Redesigning a minibinder against an XRE-family transcriptional regulator

The target is an Aneurinibacillus transcriptional regulator with an XRE-family helix-turn-helix domain: MAFGTHQKEAREAAGLTQTDFADEINVSRSAVSMVEQNRRKMPKEVIGKSVEVMDDGLYAIAAAQEVIGYSWIPVLNGPAVDLHRSSVKDKTEEELEEVMEAIRSVCLANHPKSMSEYDNAKLDEVLDEAAEAVVALLHYIAVICREYKKSWRRVWIRIYQKFKAKGYIK

The starting binder has 77 residues: QVPLLTKEERKIRRALRYQLGEEAYAEMMSRFEPIGDDPDPAALAAAAPDPDDPNDDSGDETPEGRARLLRWLEELQ

Structure prediction before any mutation:
Amino acid sequence: MAFGTHQKEAREAAGLTQTDFADEINVSRSAVSMVEQNRRKMPKEVIGKSVEVMDDGLYAIAAAQEVIGYSWIPVLNGPAVDLHRSSVKDKTEEELEEVMEAIRSVCLANHPKSMSEYDNAKLDEVLDEAAEAVVALLHYIAVICREYKKSWRRVWIRIYQKFKAKGYIK
Amino acid sequence: QVPLLTKEERKIRRALRYQLGEEAYAEMMSRFEPIGDDPDPAALAAAAPDPDDPNDDSGDETPEGRARLLRWLEELQ
């Protein structure tokens, strides 16, 4: 799914018209329309503003991928995906159980140069499970925020303030 | 931090953007790079009116609509 399609979906879910959204991010409605038709790319600085205005986790995930590409997670939108809140909860529980088991199965006491070929293959599996759990958790947060009208941005602000108070970030 | 603008604040922002004129509009549009082979720009006419917005001001994108909006802004100032 192209970025413009993600923008249209999120904008409509937020109850914003193209005109209202364009005014919020201070561009022409024609620019918004052309981006949503996937005819024009939105500049990075405008993408950032649009994420703040949209305050939607699925849009934020898509916007980050538009900027940094495949070194980021995708929005799950394929035919095997069900984003209903109960399905996302069940998928998240499953992925958390799988990643916990994978983490527990790997011994990291060995020096990296002492790792066997088998040990390195196990690390790849753990990394894959961890990535799948991250994808599941981000979709869980995004879907819950959207359905229960919680602010995606405020979730991360609270986490930033907490981590700063604990000394985990400067 | 984004409390959304009120309807009047949005209208003011739109009017101010049109007040900047055709050169400012062209510069803004140049930052929105084409994806692939862009079709005839004239065929990219303003998007269809938004049917879900009872206050859709797509008429403001015509020269007459822009003039009306700018007169409205001048009366506020």

In the starting complex, arginines on the binder's first helix face an acidic patch, target D20, D23 and E24. Binder F32 rests among the target's nonpolar V27, A31, V35, M42 and P43, while binder E33 and I35 pair their backbones with the basic target loop R39 to K41. Farther along, binder D53 meets target T17 and binder E61 meets target R29.

All structures and binding outcomes here are computed, and none has been measured. Each variant is made from and compared with the working design, the best so far. Swaps are always in the binder, and target residues are marked as such.

1. What happens with Q1W, L4E and E61W? Computed binding falls sharply, and no reliable pose emerges. L4 lay against target E24, so glutamate there may be repelled, and tryptophan may be too bulky where E61 met target R29.

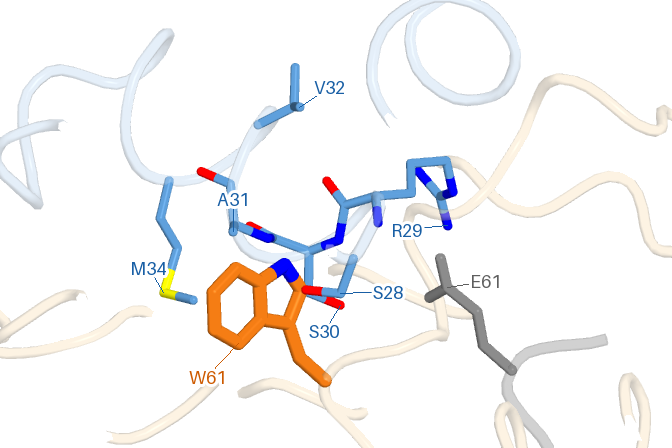
E61W, overlaid on the earlier pose near target S28, R29 and S30, with the old side chain gray, the new one orange and target residues blue. Throughout, dashed lines are the polar contacts of just the one model drawn; some don't hold up in repeat predictions, and the text doesn't count them.

2. How about V2K, F32N, E33G and P34G? This variant is strongly disfavored by the calculation and cannot be placed with confidence. Asparagine is probably a poor substitute for F32 in its nonpolar surroundings, and the glycines may loosen the backbone that pairs with target K41.

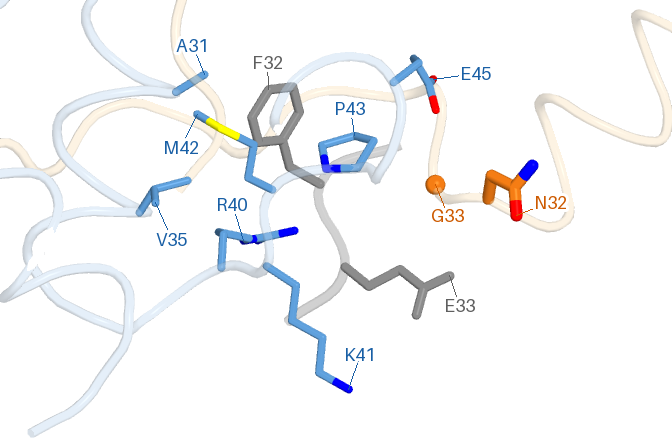
F32N and E33G, overlaid on the earlier pose near target V35, K41 and M42.

3. Do V2R and M29E make a difference? Predicted binding is about the same, so the working design stays. R2 keeps valine's contact with target V53 but not E52. E29 trades methionine's packing against target A31 and M34 for a hydrogen bond to target S28, so gains and losses may cancel.

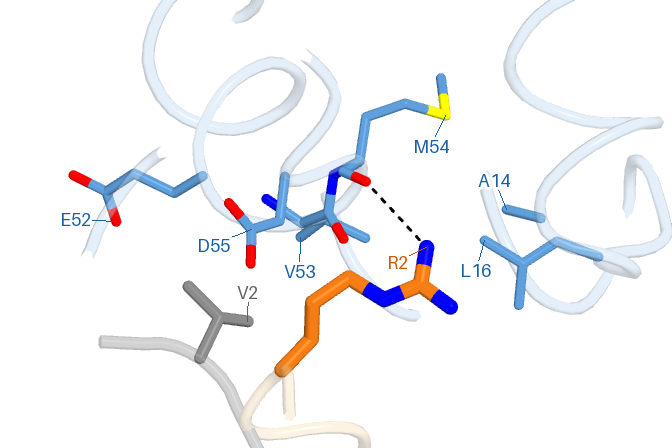
V2R near target E52 and V53, with the old binder overlaid on the new pose.

4. And if M29E comes with P39E and D57S? The variant is predicted to bind better and becomes the working design. Neither P39 nor D57 had a lasting contact, but E39 forms a salt bridge with target R39, and S57 hydrogen-bonds to target T19 through both backbone and side chain. These additions plausibly explain the gain, since E29 only grazes target S28 and binder D50 loses its bond to target Q18.

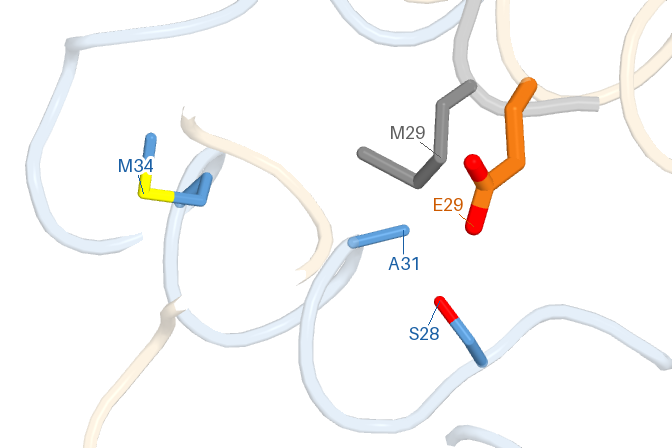
M29E beside target S28, A31 and M34.

5. What should we expect from R10G, L16E, A48P and L70A? Computed binding goes up, and all four swaps are kept. The contacts do not readily explain it: glycine gives up R10's salt bridges to target D20 and E24, while positions 16 and 70 make no stable contact. P48 retains a backbone bond to target R29 and may stiffen its loop, and binder L4, L5 and F32 gain some packing.

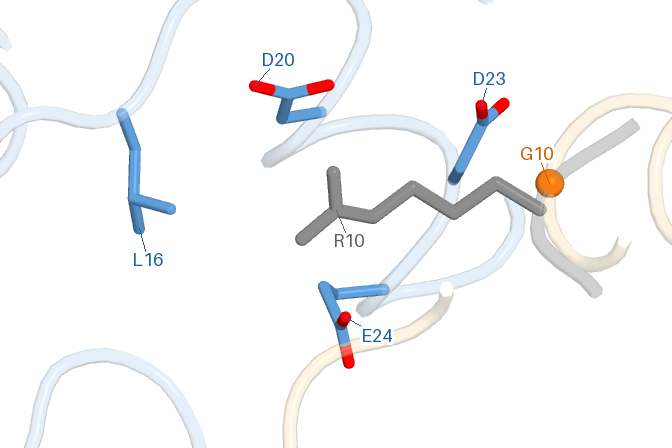
R10G beside target D20, D23 and E24.

6. Where do K11Q, P34V, D53E and E61Y take us? To a far poorer predicted binder. E61 hydrogen-bonded to target R29 and S30, whereas tyrosine merely leans on target S28. The longer E53 shifts from target T17 to Q18 and T19, and binder S57 loses its bonds to that same T19. Contacts at 11 and 34 are unchanged, which points toward the disturbed polar network.

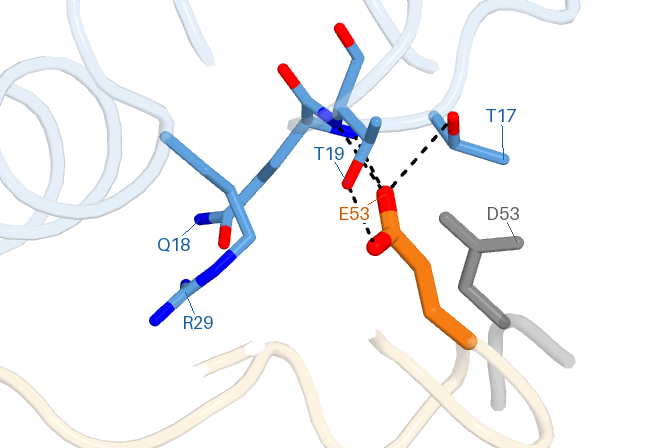
D53E beside target T17, Q18 and T19.

7. What do P3M, L4H and A47S do? They leave computed binding essentially level and are not kept. M3 only brushes target E24, as proline did, and H4 takes over leucine's packing against target L16 and E24. Serine, nearly as small as alanine, preserves the backbone bond to target R29 and the contact with target S30.

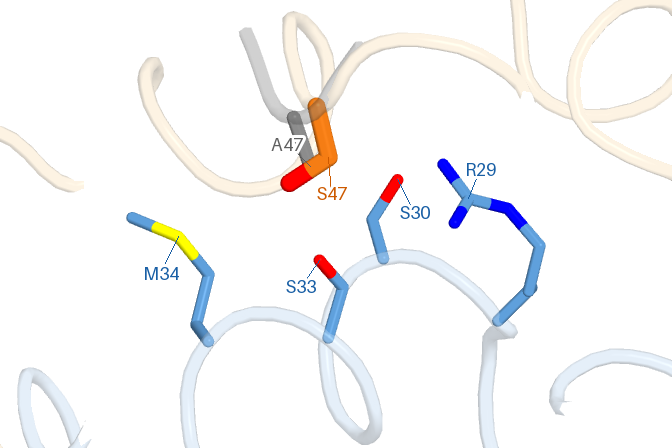
A47S beside target R29, S30 and S33.

8. How does a variant with P3A, A43R, P49I and E61G fare? It is predicted to bind far worse, with no dependable pose. Glycine cannot supply E61's side-chain bonds to target R29 and S30, and arginine may crowd the spot where A43 touched target M34.

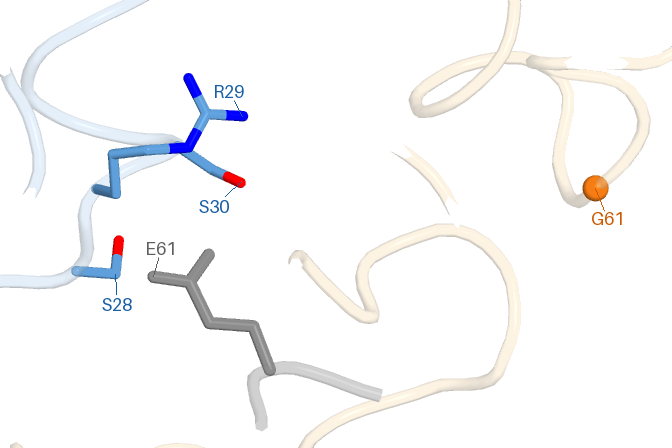
E61G, overlaid on the earlier pose near target S28, R29 and S30.

9. Suppose we try L5K, L44I, D53L and E61T? The calculation heavily disfavors them and settles on no convincing complex. Leucine lacks the polar group with which D53 bonded to target T17, and threonine lacks E61's reach. Isoleucine's branching might also fit poorly where L44 met target S30, A31 and M34.

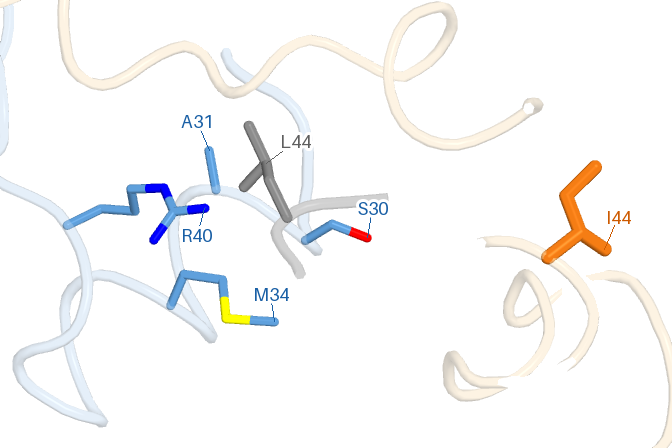
L44I, overlaid on the earlier pose near target S30, A31 and M34.

10. What about V2R paired with D37E? This is a better predicted binder, and it becomes the working design. V2 was only grazing target E52, but R2 lies against target L16, forms a salt bridge with target E24 and bonds to the backbone of target V53. E37 has no stable contact, so arginine is the likelier contributor. It made no such bridge in variant 3, suggesting that its value depends on the surrounding sequence.

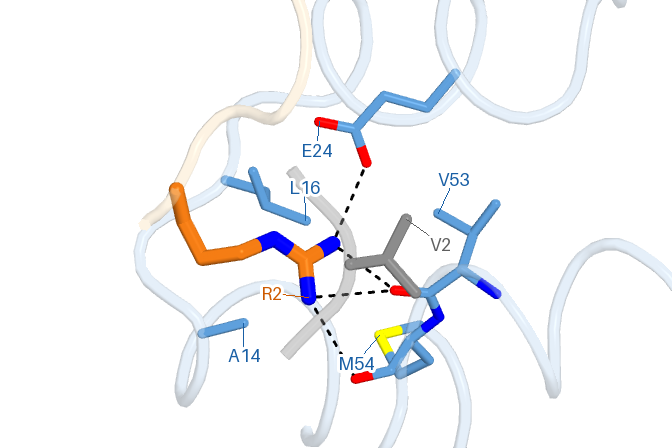
V2R near target L16, E24 and V53, with the old binder overlaid on the new pose.

11. What follows from K11L, D53E and E61Q? Computed binding drops steeply. Q61 holds none of glutamate's contacts despite its similar size, hinting that charge matters beside target R29. E53 bonds to target Q18 instead of T17, while binder D56 loses its salt bridge to target R29 and binder S57 its bonds to target T19.

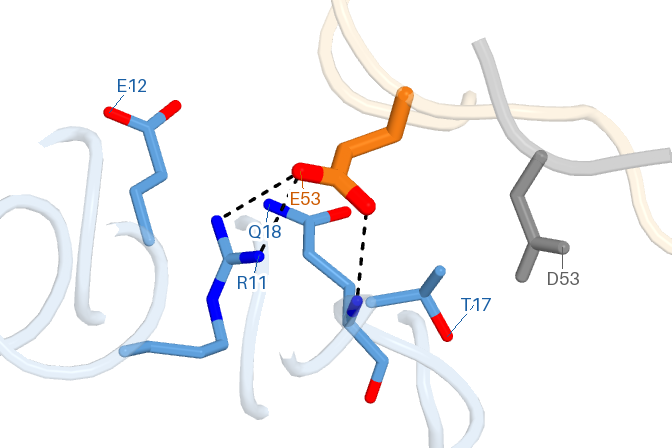
D53E near target T17 and Q18, with the old binder overlaid on the new pose.

12. How do R2K and F32L compare with the working design? The pair is predicted to bind worse. Lysine exchanges arginine's contacts for a salt bridge to target E52. Leucine touches target A31 and R40 but loses the ring's contacts with target V27, V35, M42, P43 and V46. Both swaps preserve chemical class, so shape and reach probably matter.

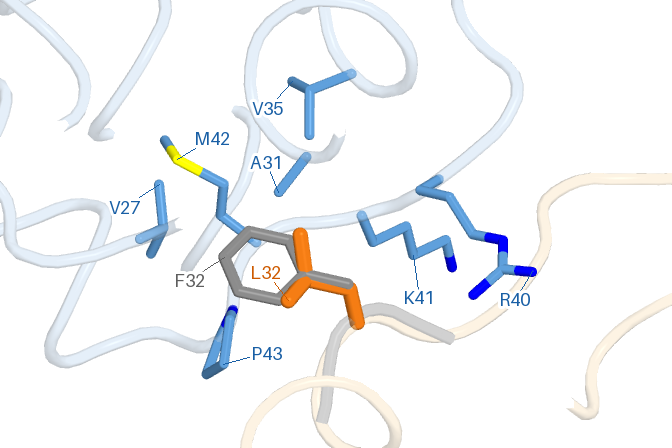
F32L among target V27, A31, V35, R40 and M42.

13. What comes of F32V, P49V and D53L? Predicted binding is much weaker, and the pose is uncertain. Valine is probably too small to fill F32's place, and leucine cannot reproduce D53's bond to target T17. P49 scarcely touched the target, though it may have shaped its loop.

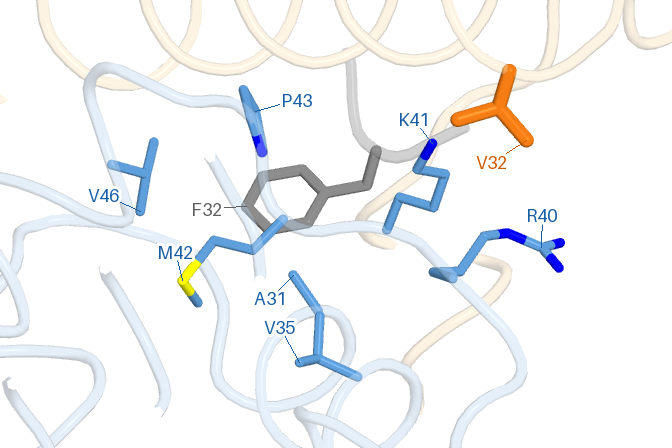
F32V, overlaid on the earlier pose near target V35, M42 and V46.

14. And R13E, P49V, D53G and D56H? They are strongly disfavored by the calculation, which yields no trustworthy pose. R13 bonded to the backbone of target D23 and E24, so glutamate would bring negative charge to an acidic patch. Removing the aspartates that engaged target T17 and R29 may add to the cost.

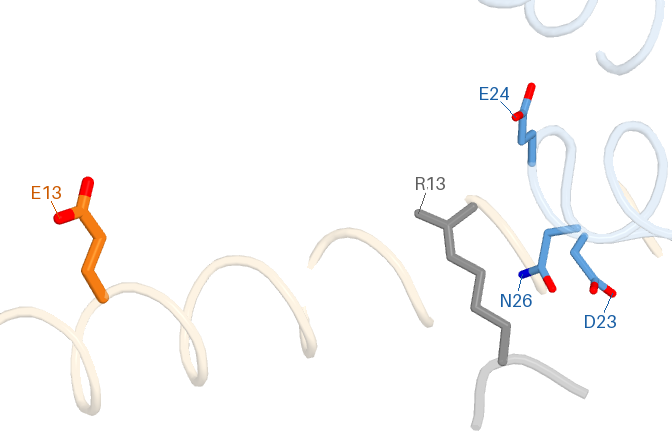
R13E, overlaid on the earlier pose near target D23, E24 and N26.

15. What if we make R2Y, N55F and D56N? We get a much poorer predicted binder whose placement is unresolved. R2 and D56 formed salt bridges with target E24 and R29, respectively, which neutral replacements cannot do. Phenylalanine also adds bulk where N55 just reached target T19.

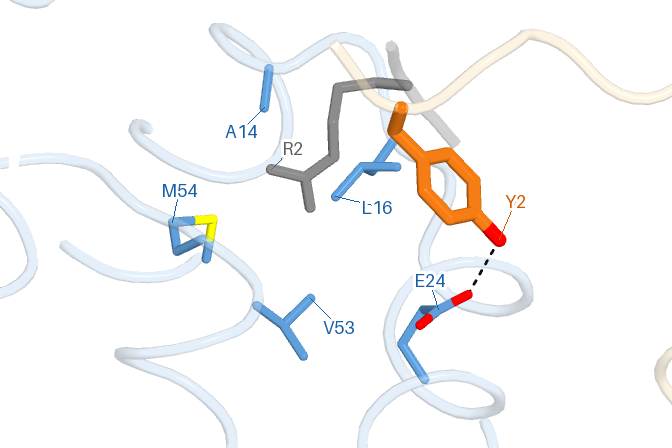
R2Y beside target L16, E24 and V53.

16. What is the effect of R14L and A47L? Computed binding goes far down, leaving no firm pose to inspect. R14L removes the charge that paired with target D23. At 47, where serine was tolerated, leucine may be too large to sit against target S30.

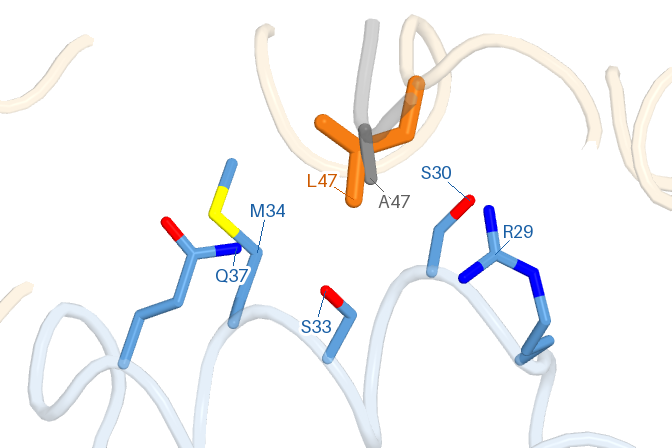
A47L beside target R29, S30 and M34.

The best design overall is variant 10, predicted to bind far better than the start. It carries V2R, R10G, L16E, M29E, D37E, P39E, A48P, D57S and L70A.

Its sequence is: QRPLLTKEEGKIRRAERYQLGEEAYAEMESRFEPIGEDEDPAALAAAPPDPDDPNDSSGDETPEGRARLARWLEELQ

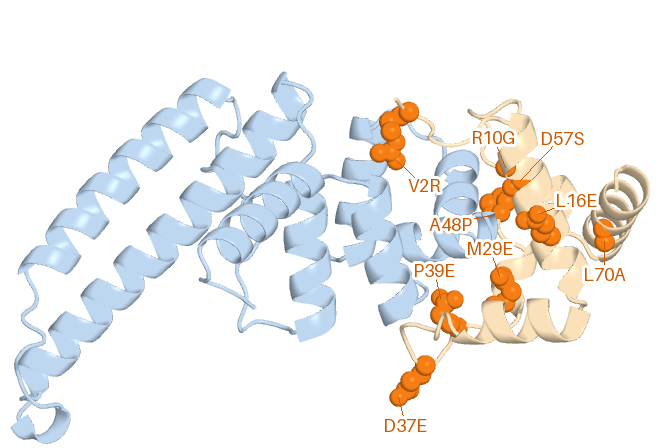
The final complex, with the target pale blue, the binder pale orange and side chains that differ from the start as orange spheres.

So what does this target want from a binder? No swap was tested alone, so the answer is an inference. The predictions favor arginines at binder positions 2, 13 and 14, facing target D23 and E24, although the one at 10 can be spared. They favor phenylalanine at 32 in the nonpolar patch, beside the backbone pairing of 33 and 35, and a small residue at 47. Toward the target's basic side they favor acids, with E39 near target R39 and R40, and D56 and E61 near target R29. Short polar side chains, D53 and S57, suit target T17 and T19.

The predictions argue against shrinking F32, adding bulk at 47 or removing the charges that remain paired with the target. Above all, they caution against replacing D53 or E61: every variant that did so was predicted to bind far worse, even with substitutes as close as glutamate at 53 and glutamine at 61.